User: The target is a GrpB family protein from Gammaproteobacteria: MSIGLQRGRVLLASYSTKWPKAYEQERLRLLNVAGDVITRIEHIGSTSVPGIQAKPIIDIGLEVDSLEALETLAKRLPPDVYQYFGERDISGDFFFTKGSQECRTHYIHVSLVESDRLERYLIFRNALRHDSLLARQYDQLKQRLVLEFPNDRKTYSKQKGEWIEEVIRTQRPR
The starting binder is a nanobody: QVQLVESGGGLVQPGRSLRLSCAASGYSVSDFSIAWYRQAPGKQRELVASISINGNTNYADSVKGRFTISRDNGKNTVYLQMNSLKPEDTAVYYCNVIRGPYWGQGTQVTVSS

Predicted structure:
Amino acid sequence: MSIGLQRGRVLLASYSTKWPKAYEQERLRLLNVAGDVITRIEHIGSTSVPGIQAKPIIDIGLEVDSLEALETLAKRLPPDVYQYFGERDISGDFFFTKGSQECRTHYIHVSLVESDRLERYLIFRNALRHDSLLARQYDQLKQRLVLEFPNDRKTYSKQKGEWIEEVIRTQRPR
Amino acid sequence: QVQLVESGGGLVQPGRSLRLSCAASGYSVSDFSIAWYRQAPGKQRELVASISINGNTNYADSVKGRFTISRDNGKNTVYLQMNSLKPEDTAVYYCNVIRGPYWGQGTQVTVSS
């Protein structure tokens, strides 16, 4: 199963063992370009959880230790391959995509080390990796949301996000 | 990368107005939080005004009440309306995605009596 999805579409594909390989290929590429400013890089999101459906877009979490390092990372990524969206409306979430608007292949979520953002992605990923009932519940939620909002990525993402935040809250002591 | 091109600068007398344009191609301006910056000779580039994805605006104290940032999605353009121009507004003006690393050539604004 190849990766790639048109921007704005909501479509789930069956889990593919090619997704970890696609992550690793991009990880090596990112480290080759900017490894001196990257403090952590992880496969996150649904494509990092075996056995559940996902949009066929690889989610990558990156940490850098300063805004200067973020700027260096952004300058080194080829501008004809990556699109920088800047800080989205969520503070501390610096967003890049790889691939055309017709075929997005990777989402790259960059945060500062002192933020809690990558850790939150990892708490969620690890919860699903270690609890098959929870992973099934998330998979079923996504399937319902795709049927309800097939062309409304914003609402799909918002409702999914609410569920994710609840899981993270229950996984954290305090 | 989204392409952002500045235009609309010129030479004007104090007290007059100019409107700068930041025309986007490749993507919609509504996908980004966009800011206008300026750089006077010998000074660091400074933020002048910003407009977020959801339409919230912010202004530097030095331009508050005189400058207005706006977005026209139909023309895929972000504007900076500059009223009551002063000599200290003289600078090259740039637009960019907030914290973006790529800068255009800018547009020169010169306010002189």
Where does it sit?

Model: Its CDR1 loop covers target strand residues Q83 and F85 and reaches R7 and Q101, while CDR3 lies against target L67, A74, K75 and P79. Numbering runs sequentially along each chain, not by an antibody scheme. Every structure and binding outcome here is computed, not measured.

User: Would the binder swaps G26K/R99K change binding compared with the start?

Model: The backbone of G26 hydrogen-bonds to target Q101, and R99 rests against target L67. Predicted binding is far weaker with the swaps. The variant cannot be placed reliably, so contacts cannot say which is responsible. The start remains the template, the best design so far, on which each trial builds.

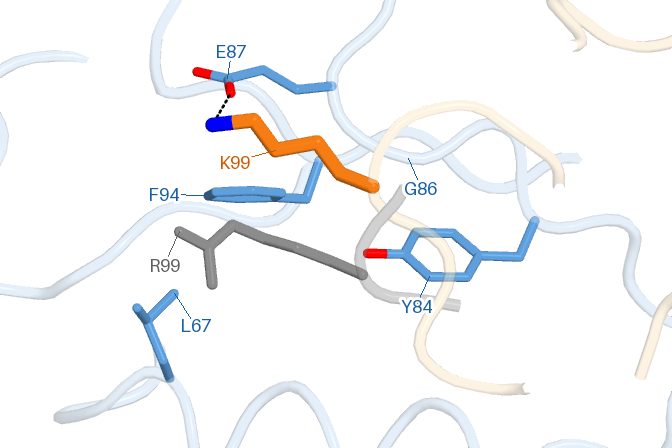
R99K is shown near target L67, Y84 and E87, with the old side chain gray, the new one orange and target residues blue. Each close-up shows one of several predicted models, with close polar atoms joined by dashes; some don't hold up in repeat predictions, and the text doesn't count them.

User: Does Y27H/I98R/P101Y reduce affinity?

Model: Y27 lies against target Q83, F85 and Q101 and hydrogen-bonds to R104. I98 grazes target Y84, G86 and E87, and P101 meets target A74 and K75. Yes, predicted affinity seems to fall sharply, with no dependable pose. Histidine may cover the strand less well than tyrosine, but any of the three could be responsible.

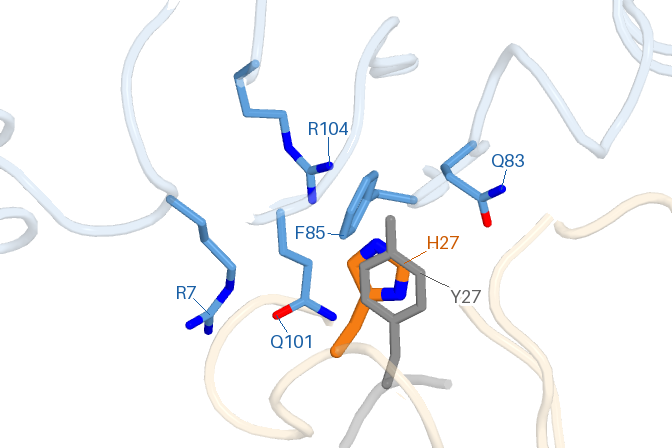
Y27H is shown with target Q83, F85, Q101 and R104.

User: Explain what D31L/S33G does to binding.

Model: D31 forms a salt bridge with target R7 and touches F85, while S33 only brushes target E87. The pair greatly impairs modelled binding and leaves the placement uncertain. Leucine cannot pair with arginine's charge, and glycine may loosen the loop.

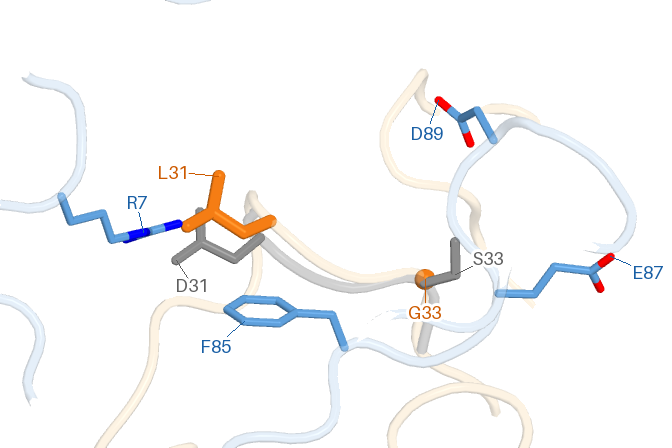
D31L/S33G is laid onto the earlier design's pose, beside target R7, F85 and E87.

User: How does G26P/Y27S affect recognition of the target?

Model: G26 supplies the backbone bond to target Q101, and Y27 spans target Q83, F85 and Q101. Predicted recognition suffers, and no trustworthy contacts emerge. Proline may constrain the loop awkwardly, while serine lacks a ring to cover that surface.

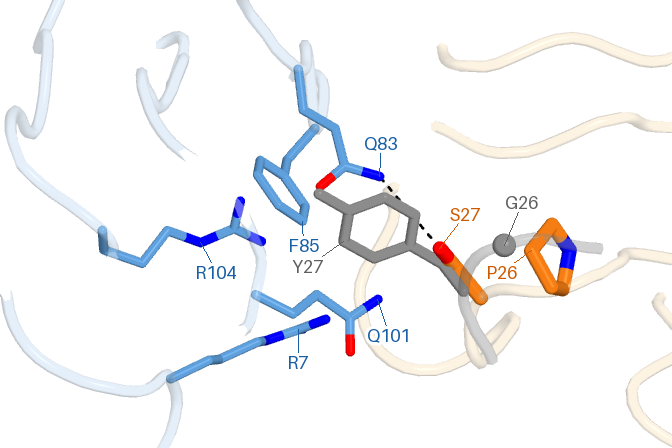
G26P/Y27S is shown with target Q83, F85 and Q101.

User: D31A/R99F: good idea or bad idea for binding?

Model: D31 pairs with target R7, and R99 leans on target L67. Bad idea, by the prediction: binding drops. The new arrangement is unclear, though removing the charge that faces R7 is a plausible cost.

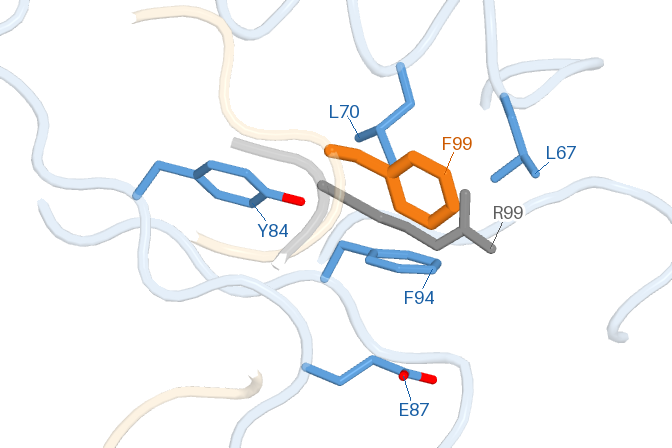
R99F is shown with target L67, Y84, E87 and F94.

User: In which direction does G26N/Y102L push binding?

Model: G26 bonds to target Q101, while Y102 rests on target P79 and hydrogen-bonds to the backbone of K75 and L77. Computed binding goes steeply downward, without a settled pose. Leucine cannot make those side-chain bonds, but the loop might equally depend on glycine's flexibility at 26.

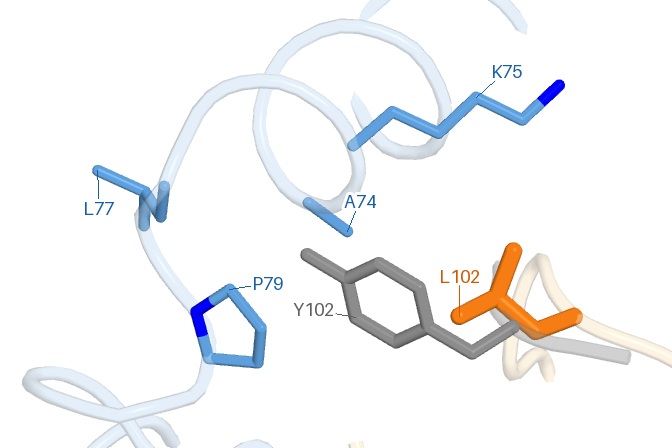
Y102L is shown with target K75, L77 and P79.

User: Would F32R/N54D bind any differently from the template?

Model: F32 sits against target Q83 and F85, and N54 just reaches target D89. Yes, it is expected to bind far more weakly. With no reliable placement, the reasons are guesses: arginine brings charge to an aromatic patch, and aspartate may repel D89.

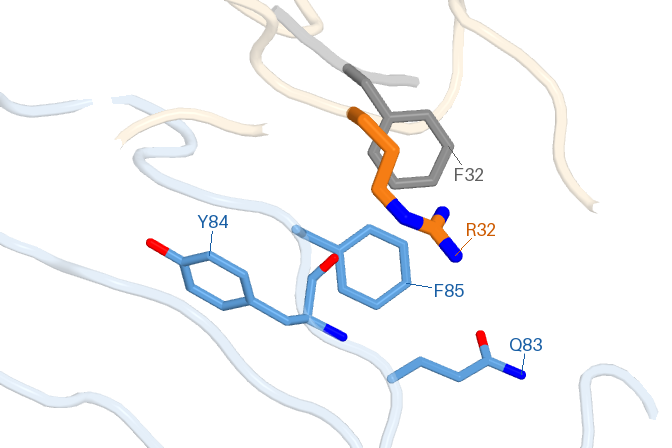
F32R is shown with target Q83, Y84 and F85.

User: Does F32L/Y102N reduce affinity?

Model: F32 contacts target Q83 and F85, and Y102 holds target K75, L77 and P79. No, predicted affinity seems to increase, and this becomes the template.

L32 keeps the F85 contact, N102 only skims P79, and binder S33 now presses on target G86. Binder Q1 loses a hydrogen bond to target Q83. These contacts do not readily explain the gain, although a smaller hydrophobic residue at 32 may let CDR1 settle better. Y102's bonds are dispensable in this combination.

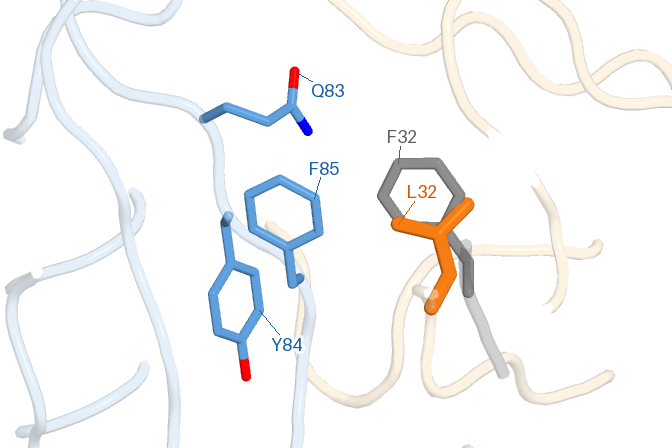
F32L is shown with target Q83, Y84 and F85.

User: Explain what S30T/S33D/P101F does to binding.

Model: S30 grazes target K154. S33 lies against target G86 and E87 and bonds to the backbone of F85 and E87, while P101 touches target A74 and K75. The swaps enhance predicted binding, and all three carry forward.

T30 brushes target R7, D33 rests on target R88, and F101 nestles among target L70, E71, A74 and Y84. The binder's N-terminus gains contacts with target Y84 and F85, while binder residues 97 to 99 give up some with Y84 and L67. The phenyl ring plausibly fills space between helix and strand, though its share is not isolated.

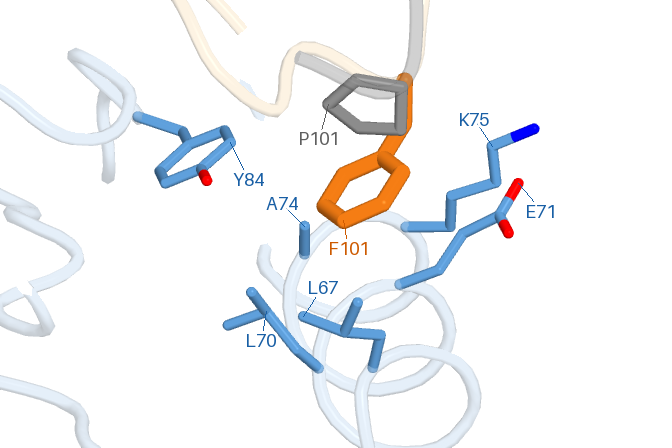
P101F is shown near target L70, E71, A74 and Y84, with the old binder laid onto the new pose.

User: Help me understand the effect of I98T/F101M on recognition.

Model: I98 lies against target E87, and their backbones hydrogen-bond. F101 sits between target Y84 and the helix bearing L70 and A74. Modelled recognition suffers badly, and the pose becomes doubtful. Threonine offers less nonpolar surface, and flexible methionine may substitute poorly for a flat ring.

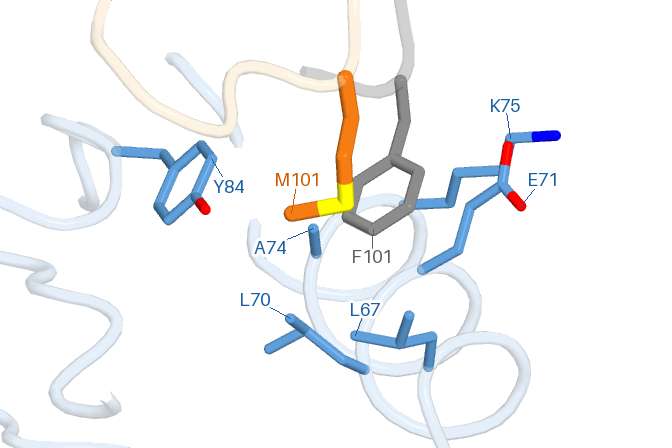
F101M is shown with target L70, E71, A74 and Y84.

User: D31L/R99K: good or bad for binding?

Model: D31 now engages target R7, F85 and R88. R99 lies along target E87 and F94, with its backbone bonded to Y84. Bad: predicted binding drops heavily, and the new contacts cannot be trusted. Both swaps appear in earlier weakened variants, but never alone. Losing the R7 salt bridge remains a likely contributor.

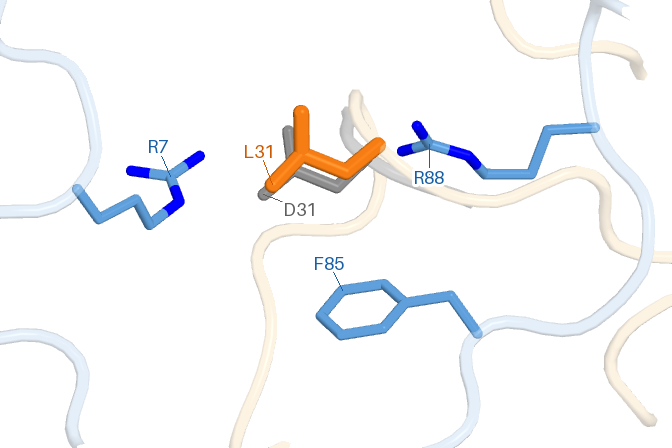
D31L is laid onto the earlier design's pose, beside target R7, F85 and R88.

User: In which direction does N54Y/V97I push binding?

Model: N54 hardly reaches target D89, and V97 contacts target F85 and G86. Computed binding moves upward, and both swaps join the template.

Y54 hydrogen-bonds to target D89 and lies against D89 and K154, while I97 covers target Y84 and F85. Binder Q1 and V2 lose contacts with target Q83 and Y84. Tyrosine's reach and isoleucine's extra bulk could each improve the fit.

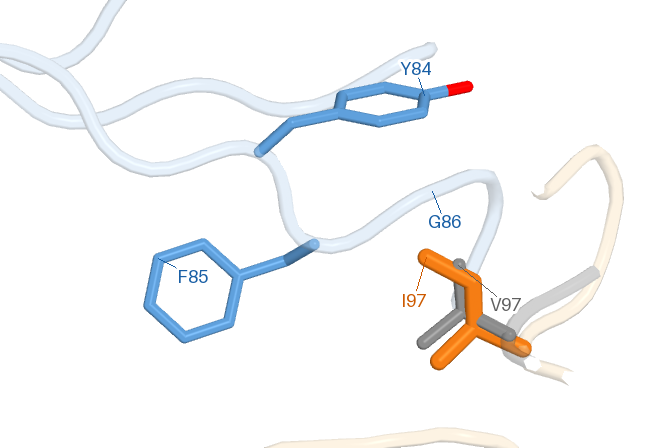
V97I is shown with target Y84, F85 and G86.

User: Would L32D/Y54F bind any differently from this template?

Model: L32 touches target F85, and Y54 engages target D89 and K154. Yes, far more weakly in the prediction, with no clear placement. Aspartate is probably costly to bury against F85, and phenylalanine lacks the hydroxyl for bonding to D89.

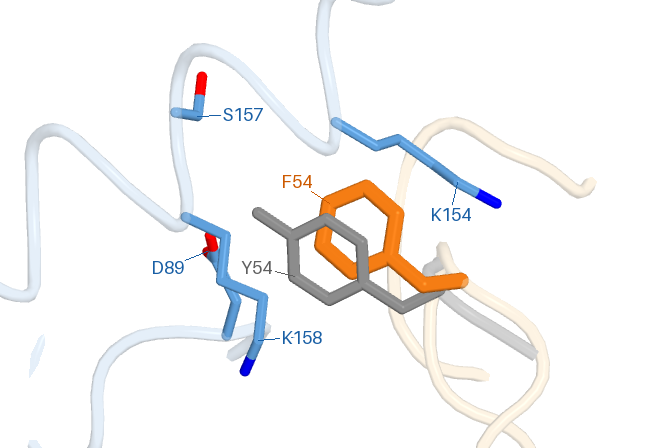
Y54F is laid onto the earlier design's pose, beside target D89, K154, S157 and K158.

User: Does D33S/Y54N/F101K reduce affinity?

Model: D33 meets target R88, Y54 meets target D89 and K154, and F101 meets target L70, E71, A74 and Y84. Yes, modelled affinity seems to decrease greatly, and the geometry is unresolved. Two swaps restore starting residues, possibly surrendering those contacts, while lysine puts a charge in a largely nonpolar spot.

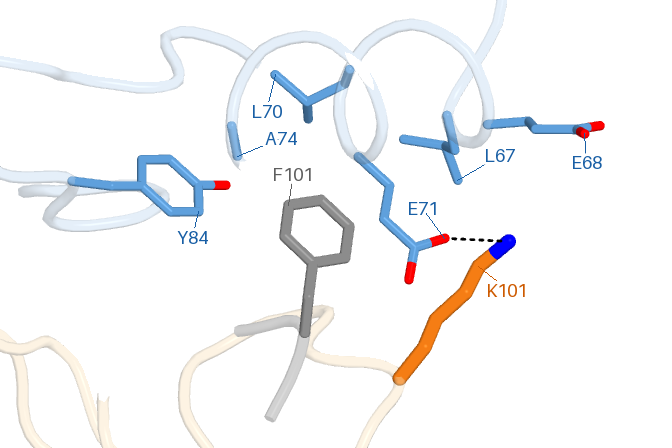
F101K is shown with target L70, E71, A74 and Y84.

User: Explain what Y27K/Y54E does to binding.

Model: Y27 covers target Q83 and F85 and bonds to the backbone of Y84, while Y54 bonds to target D89 and touches K154. The pair severely impairs predicted binding, leaving no credible pose. Losing both rings probably costs packing, and glutamate may be repelled by D89 despite the nearby lysine.

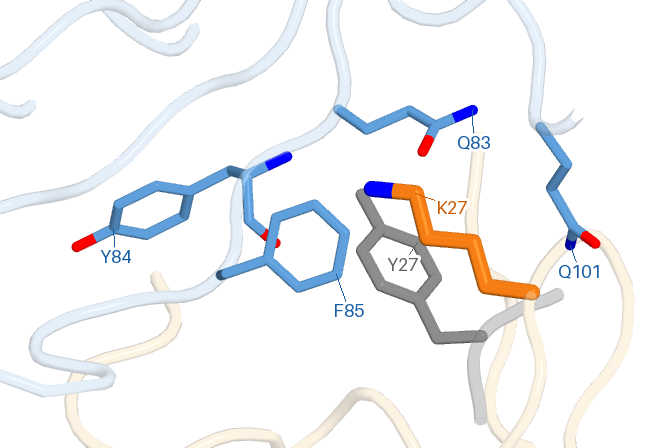
Y27K is shown with target Q83, Y84 and F85.

User: I wonder how Y27A/S28D/F101K affects recognition.

Model: Y27 lies on target Q83 and F85, S28 skims target R7, and F101 bridges the target's helix and Y84. Recognition is predicted to suffer greatly. The placement is too uncertain to show whether D28 pairs with R7, and any such benefit is presumably outweighed by removing two aromatic side chains.

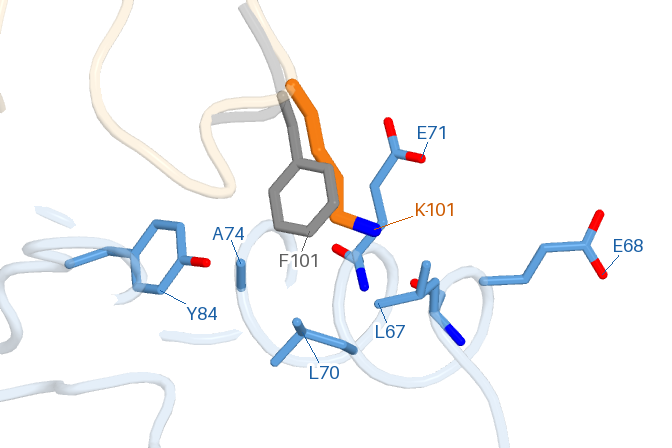
F101K is laid onto the earlier design's pose, beside target L70, E71, A74 and Y84.

User: D33E/I98G: good idea or bad idea?

Model: D33 rests on target R88, and I98 meets target E87 through packing and a backbone bond. Bad idea, as computed: binding drops a long way.

E33 only brushes target E87 and R88, and G98 keeps the backbone bond but loses the packing. Binder Y27 gains contact with target R7, but D31 and Y54 stop pressing on target F85 and D89, respectively. A longer acid or a more flexible CDR3 may unsettle the surrounding fit.

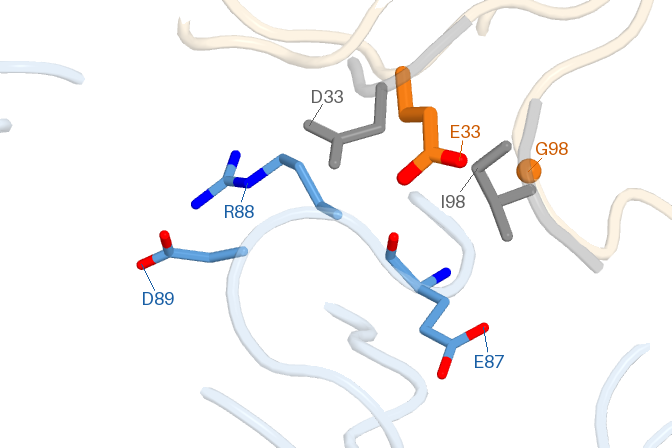
D33E/I98G is shown with target E87, R88 and D89.

User: Which design is best overall?

Model: The template carrying S30T/F32L/S33D/N54Y/V97I/P101F/Y102N is predicted to bind far better than the start, with a confidently modelled interface. Its sequence is: QVQLVESGGGLVQPGRSLRLSCAASGYSVTDLDIAWYRQAPGKQRELVASISIYGNTNYADSVKGRFTISRDNGKNTVYLQMNSLKPEDTAVYYCNIIRGFNWGQGTQVTVSS

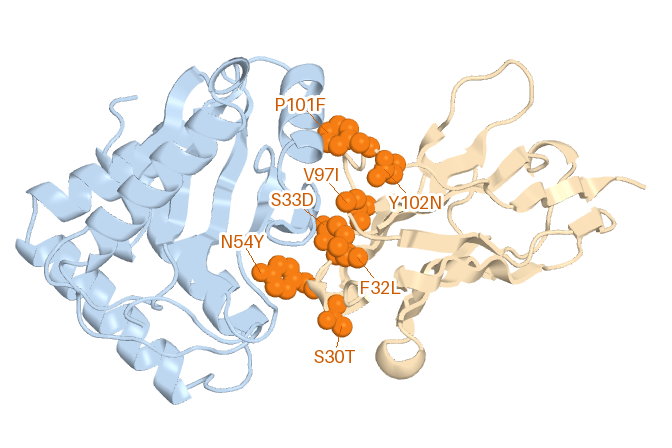
The final complex is shown with the target pale blue, the binder pale orange and side chains that differ from the start as orange spheres.

User: What does this target want from a binder?

Model: The predictions favor aromatic and nonpolar cover over the target strand from Q83 to F85, supplied by binder Y27, L32 and I97. On one side, they favor a phenyl ring at binder 101, between target Y84 and the helix. On the other, they favor tyrosine at binder 54, reaching target D89 and K154.

Binder D31 supplies an acid for target R7 and, in the final model, R153, while binder D33 rests on target R88. Binder I98 and R99 add backbone bonds to target E87 and Y84, with enough side chain to lie against E87 and, for R99, F94.

The predictions disfavor removing the acid at binder 31, placing charge at 32, 54 or 101, replacing Y27, or shrinking I98. Variants altering G26 or R99 also fare worse. Every trial combines swaps, so these preferences are inferences from contacts and recurring patterns.